# Mutating a minibinder against the ascorbate-specific PTS system EIIA component

Target, the ascorbate-specific PTS system EIIA component from Gammaproteobacteria: MLKALLVEANAIQLQVDAKNWQEALDIAARPLLEHHFINPSYLHAIKTTTEETGPYYVFEDERFALPHARPEDGVNRLGFSLVTLKHPITIQSSPEVDLIIMLCALDGHSHIEQGLRPIFERLSDARIREQLKQATTKEEVLNLL

Starting minibinder, 71 residues: MERSPLTERFFRAFDRLSAEQREELFNAIFTPEPPPPGSPFAELFEERRRRRLSFRDLMELMLRAVEKANQ

Predicted structure:
Amino acid sequence: MLKALLVEANAIQLQVDAKNWQEALDIAARPLLEHHFINPSYLHAIKTTTEETGPYYVFEDERFALPHARPEDGVNRLGFSLVTLKHPITIQSSPEVDLIIMLCALDGHSHIEQGLRPIFERLSDARIREQLKQATTKEEVLNLL
Amino acid sequence: MERSPLTERFFRAFDRLSAEQREELFNAIFTPEPPPPGSPFAELFEERRRRRLSFRDLMELMLRAVEKANQ
């Protein structure tokens, strides 16, 4: 599911330069917008919630980000977008991150079962996270997931 | 491929929740509105706001909440 959805959206972008967290979110959202997985309101909701409540999707010790908003903020189908950054960024006062996986799902159940489940299964392993951060080809990423 | 026992426990317990409880779990993670008084999801909501969580911390809090909800 995770691999197939990344391929369908052409949403694996590696060693990307982003100047700040807003640009990093724009980059992550772009393939999902282009393939109609989300509406612009979804990206807007992520940015607005980040500004209002802080980077609720950055994980302190693992140093990766899982940006997401609610299904009603503008999701058309289940999707993932994976971005790795050449230079890590800070999202407000968060730890630096260089792995971003944007997640969108049609409802709260799907968000947890179909969205978070594969992330928990693969990204709980520090070796997988580190290898993803170093990957330079889509094939490397797909083999890790 | 190693499967996380924590992940397996969580989704086993998650599968037993009612639709209403699944929605409460989702809201505790993703919305600013506090859960109802006495909710099994209150700790998850409070910890998420009190401090920035590691991914493992989030998974453990989610599991604790879901197991409490199933009691």

The site has a hydrophobic middle, including target F59, I112, L116, I119, F120 and L123. Around it lie the target's acidic E60, D61 and E62, a loop carrying H68 and R70, and the histidines H109 and H111. Binder helices 1 and 2 gather around target I112, while helix 4 covers target F59 and F120. All structures and binding outcomes here are computed predictions, with no affinity measurements behind them.

## Round 1: F14G/R56E

F14G/R56E is expected to reduce affinity relative to the starting design, which remains the current lead. Binder F14, in helix 1, rests against target H109 and I112, and glycine gives up both contacts. In helix 4, binder R56 has a backbone hydrogen bond to target E62, which E56 only grazes. Lost packing, a more flexible helix and an acid beside an acidic patch could all contribute.

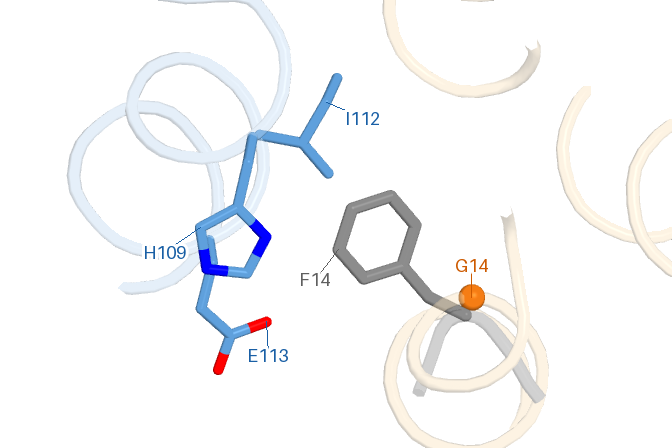
F14G near target H109, I112 and E113, with the old side chain gray, the new one orange and target residues blue. Here and below, any dashes link polar atoms that lie close in one sampled model; a bond that most other predictions lack is treated as absent in the text.

## Round 2: F14M/F55I

Predicted binding is weaker with F14M/F55I. Binder M14 keeps target I112 but loses H109. In helix 4, binder I55 retains most of the phenylalanine's contacts, including its backbone hydrogen bond to target E62, but no longer reaches target I119. Both replacements are hydrophobic, which suggests that shape also matters at one or both positions.

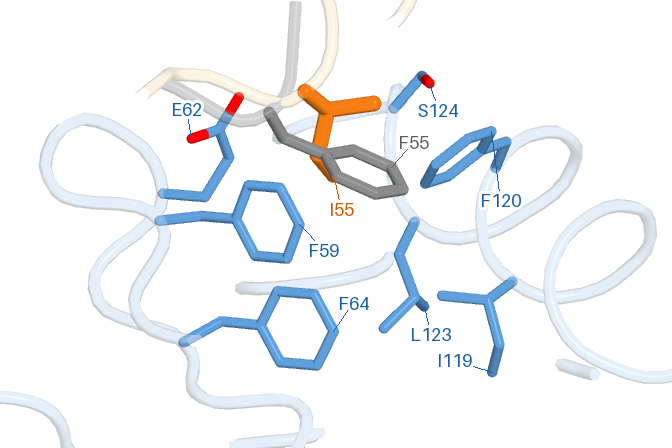
F55I among target F59, E62, F64, I119, F120 and L123.

## Round 3: M1L/S54F

M1L/S54F is predicted to destabilize the complex severely. In the current lead, binder M1 touches target R122, and binder S54, in the loop before helix 4, lies against target D61. The variant cannot be placed reliably on the target, so contacts cannot explain the result. A bulky ring may be a poor neighbor for the acidic stretch.

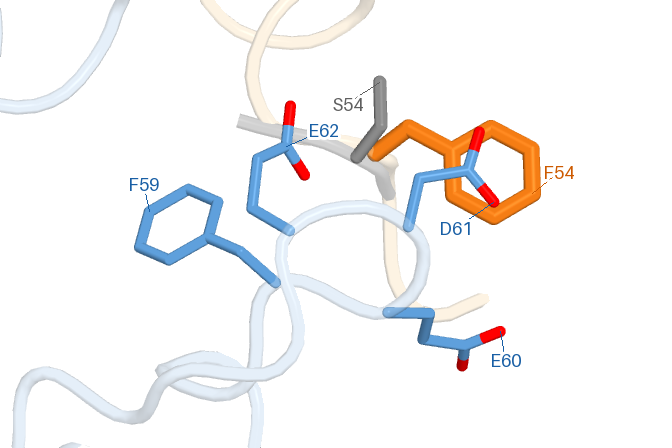
S54F beside target F59, E60, D61 and E62.

## Round 4: F11Q/R52K

The F11Q/R52K variant is expected to be a weaker binder. Binder F11, in helix 1, spans target I112, E113, R117 and F120, whereas glutamine engages only R117, adding a hydrogen bond. At binder loop position 52, lysine preserves the salt bridge to target E60 but loses the packing against target S94 and P95. The polar contacts apparently do not make up for the lost coverage.

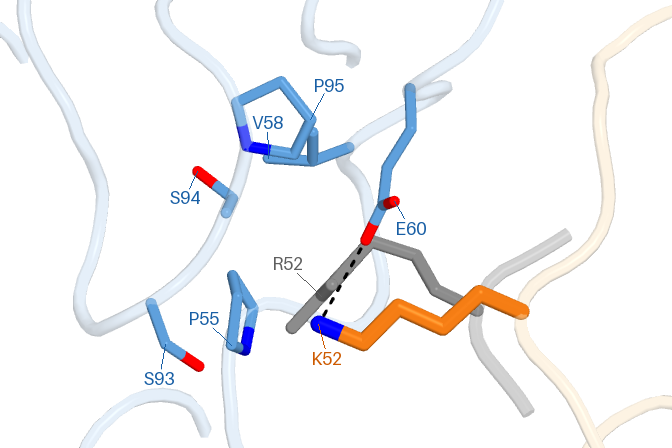
R52K near target V58, E60, S94 and P95.

## Round 5: R52M/S54G

R52M/S54G is predicted to destabilize the complex. Binder M52 extends its packing to target P55 and V58 but cannot form the salt bridge with target E60. Binder G54 only brushes the target, and the backbone hydrogen bonds from binder L53 to target E60 and from binder R56 to target E62 disappear. Glycine may loosen the loop that aligns them.

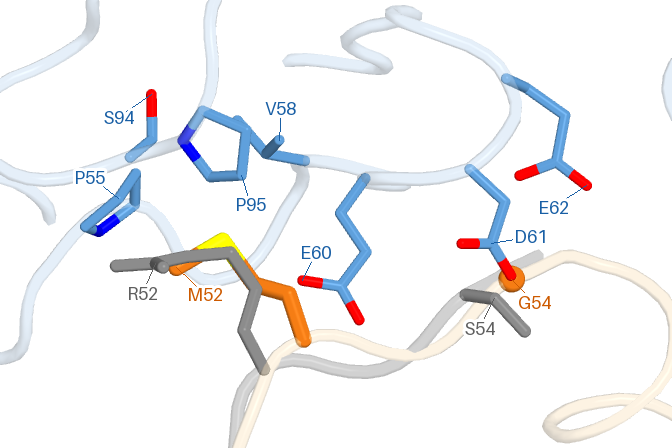
R52M/S54G near target P55, V58, E60, D61, S94 and P95.

## Round 6: R52L/S54L

With R52L/S54L, predicted binding is weaker. Binder L52 sits against target V58, S94 and P95 without the E60 salt bridge, while binder L54 still meets target D61. Leucine offers neither charge nor side-chain hydrogen bonding, so the loop may be less well matched to these acids.

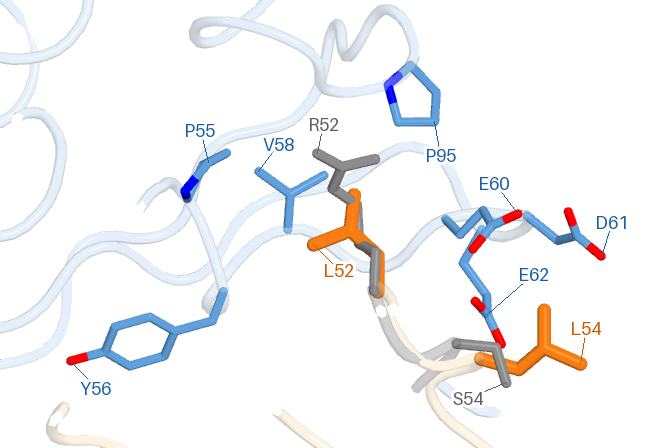
R52L/S54L near target V58, E60, D61 and P95.

## Round 7: S54N/L58K

S54N/L58K is expected to lower affinity. Binder N54 adds a hydrogen bond to target D61, and binder K58, in helix 4, keeps the contact with target F59. However, binder L53 loses its backbone bond to target E60, and binder F55 loses target I119 and L123. A charge beside the hydrophobic patch could unsettle helix 4, though the asparagine may also contribute.

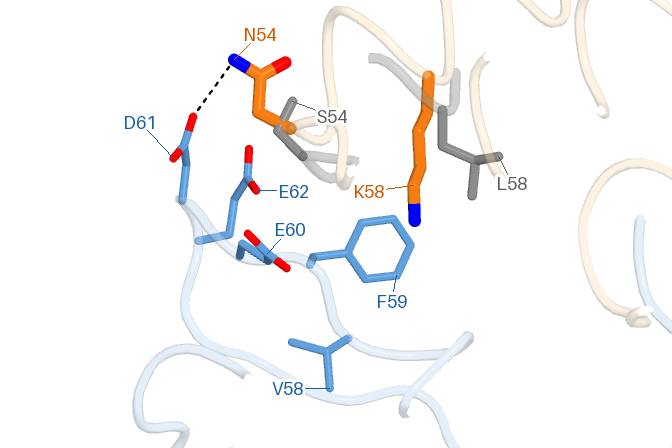
S54N/L58K along target V58, F59, E60, D61 and E62.

## Round 8: F30Q/F55L

F30Q/F55L is expected to enhance affinity and becomes the current lead. In helix 2, binder F30 lies against target H68 and H111, while Q30 hydrogen bonds to H68, a natural pairing of amide and imidazole. Binder L55 keeps all the phenylalanine's partners, including target I119, which isoleucine misses in round 2. Binder L58 gains target F120 as binder T7 and F11 draw away from it. Either mutation, or both, could supply the benefit.

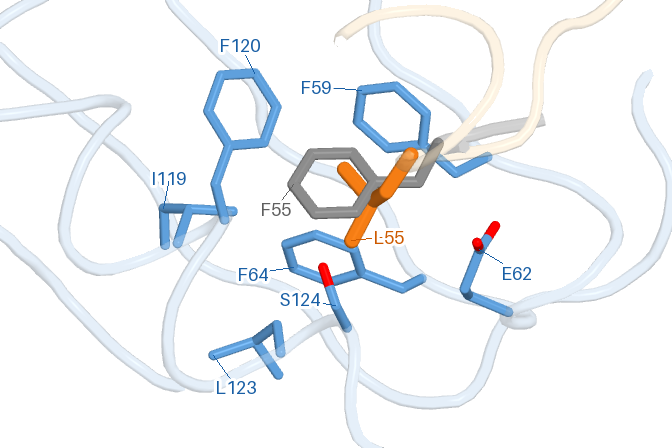
F55L among target F59, E62, F64, I119, F120 and L123.

## Round 9: T7I/R22V

Predicted binding is much stronger with T7I/R22V, and both mutations join F30Q/F55L in the current lead. In helix 1, binder T7 only skims target F120 and E121, but isoleucine settles against both, plausibly because its hydrocarbon surface suits the ring. In helix 2, binder V22 keeps the arginine's contact with target H109.

Elsewhere, target R70 gains a salt bridge from binder E23 and a hydrogen bond from binder N27, and binder R3 forms a salt bridge with target E121. Removing a long, positive side chain may help helix 2 approach target R70, although the two mutations' effects cannot be separated.

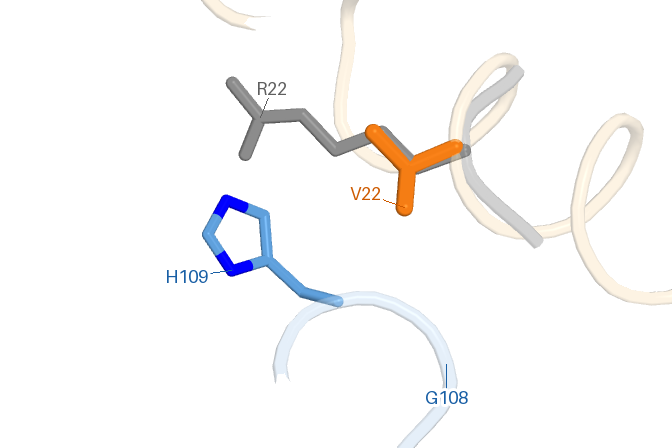
R22V beside target G108 and H109.

## Round 10: M59F/N70L

M59F/N70L is expected to reduce affinity sharply. Both positions lie in binder helix 4: residue 59 contacts target F120 before and after, and residue 70 has no lasting target contact in either form. The losses occur elsewhere, including binder E23's salt bridge to target R70 and binder F11's contact with target E113. The binder may shift, but the local contacts do not explain so large a drop.

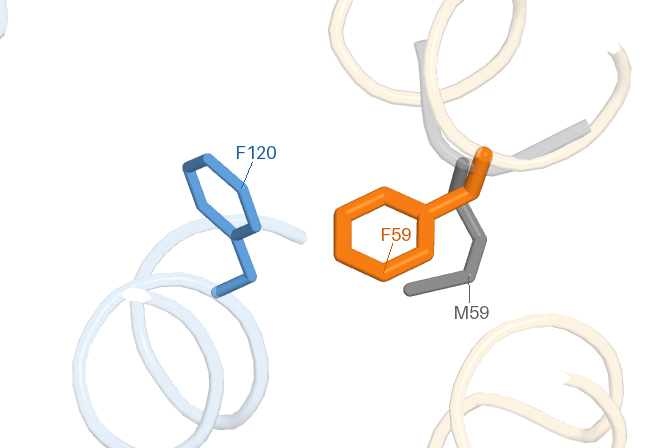
M59F beside target F120.

## Round 11: R56W/M59F

R56W/M59F leaves predicted binding about the same, so the current lead stays. Binder residue 56 trades a glancing contact with target E62 for equally faint ones with F120 and S124. Binder R3 swaps its salt bridge to target E121 for hydrogen bonds to target S124, and binder E8 pairs with target R117. M59F is tolerated in this combination, perhaps through compensating contacts.

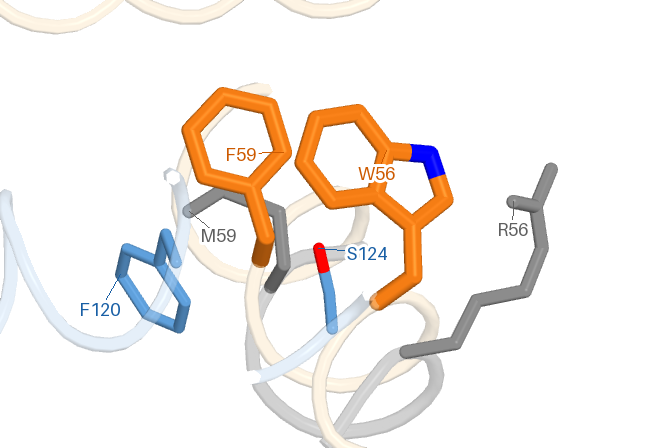
R56W/M59F near target F120 and S124.

## Round 12: D57E/N70L

Affinity is expected to be essentially unchanged with D57E/N70L, and neither mutation is kept. In helix 4, the longer binder E57 brings its negative charge near target D61, where aspartate has no persistent contact. Binder L70 stays off the interface. Since M59F and N70L are each tolerated with another partner, the loss in round 10 seems to depend on context.

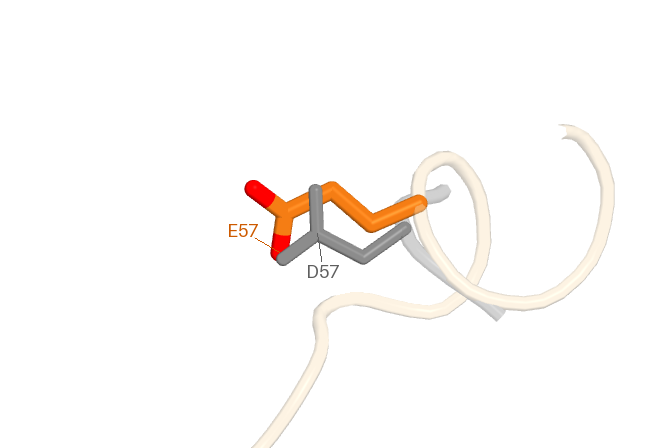
D57E, with no target residue close enough to be drawn.

## Round 13: F26Y/R48T

F26Y/R48T is predicted to destabilize the complex. In helix 2, binder Y26 keeps the ring's contacts with target R70, P71, G108 and H111 and adds a hydrogen bond to the backbone of target A69. In helix 3, binder T48 loses the arginine's light touch on target Y56. The salt bridges from binder R3 and E23 also vanish, which may outweigh the new bond.

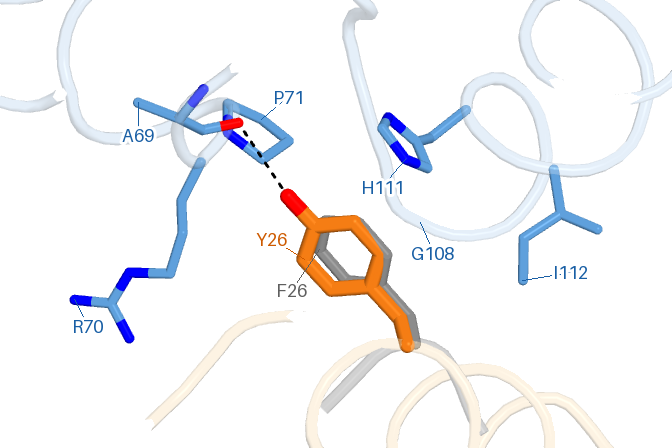
F26Y among target A69, R70, P71, G108 and H111.

## Round 14: V22E/L53D

The V22E/L53D variant is expected to be a far weaker binder. Binder E22 adds a hydrogen bond to target H109. In the loop, binder D53 forms backbone hydrogen bonds with target E60 and D61, where leucine makes only slight contact, but its charge sits close to E60. Target R70 also loses its bonds to binder E23 and N27. Repulsion and this disrupted network probably cost more than the added bonds return.

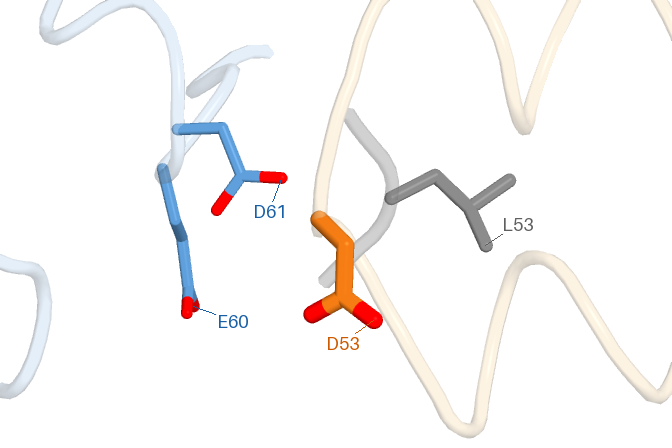
L53D beside target E60 and D61.

## Round 15: R52H/M62K

Predicted binding is much weaker for R52H/M62K. Binder H52 keeps target S94 and P95 and exchanges V58 for E60. In helix 4, binder M62 covers target L116 and F120, which lysine scarcely reaches. Binder L55 also loses target I119 and L123, and binder L58 loses target F120. This pattern suggests that a charge disrupts the hydrophobic face of helix 4, though histidine may share responsibility.

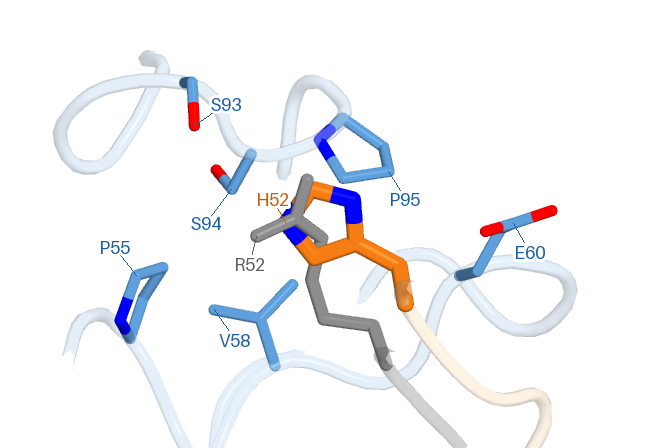
R52H near target V58, E60, S94 and P95.

## Round 16: M1D/R3Y

M1D/R3Y is expected to have little effect on affinity and is not carried forward. At the binder's N-terminus, D1 loses the methionine's contact with target R122. Binder Y3 rests against target F120 and S124, giving up both the arginine's salt bridge to target E121 and its proximity to the like-charged target R117. These gains and losses may roughly cancel.

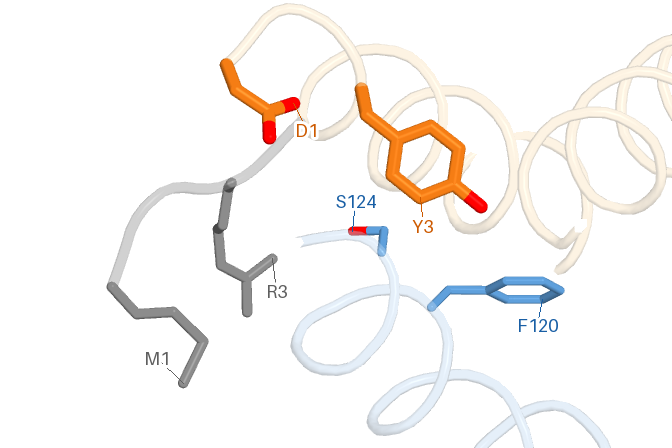
M1D/R3Y with target F120 and S124, the old binder laid onto the new pose.

## The best design and what this target wants

The best design carries T7I/R22V/F30Q/F55L. Its interface is confidently modelled, and it is expected to be a much stronger binder than the starting design.

Final sequence: MERSPLIERFFRAFDRLSAEQVEELFNAIQTPEPPPPGSPFAELFEERRRRRLSLRDLMELMLRAVEKANQ

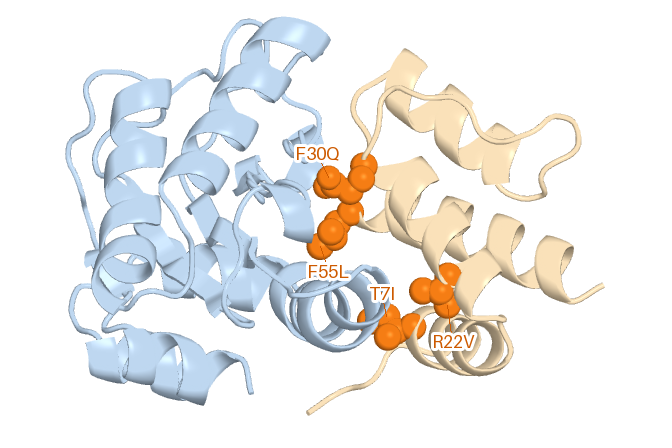
The whole final complex, with the target pale blue, the binder pale orange and side chains that differ from the start as orange spheres.

The predictions favor broad hydrophobic coverage of target I112 and F120. Binder F10, F11, F14 and L25 surround the former, and binder I7, L55, L58, M59 and M62 surround the latter. Leucine at binder position 55 also reaches target F59, I119 and L123 while its backbone bonds to target E62.

Along helix 2, the favored combination is a compact nonpolar V22 against target H109, phenylalanine at binder position 26, and polar partners for the adjoining target loop: binder E23 and N27 for target R70, and binder Q30 for target H68. In the loop before helix 4, the predictions favor keeping binder R52 and S54, since every variant replacing either has weaker predicted binding.

Because all mutations come in pairs, preferences at single positions remain inferences. With that limit, the predictions argue against shrinking binder F11 or F14, placing lysine at binder positions 58 or 62, or putting an acid at binder position 53 beside target E60. They also disfavor gaining a hydrogen bond at the expense of hydrophobic packing or the polar network around target R70.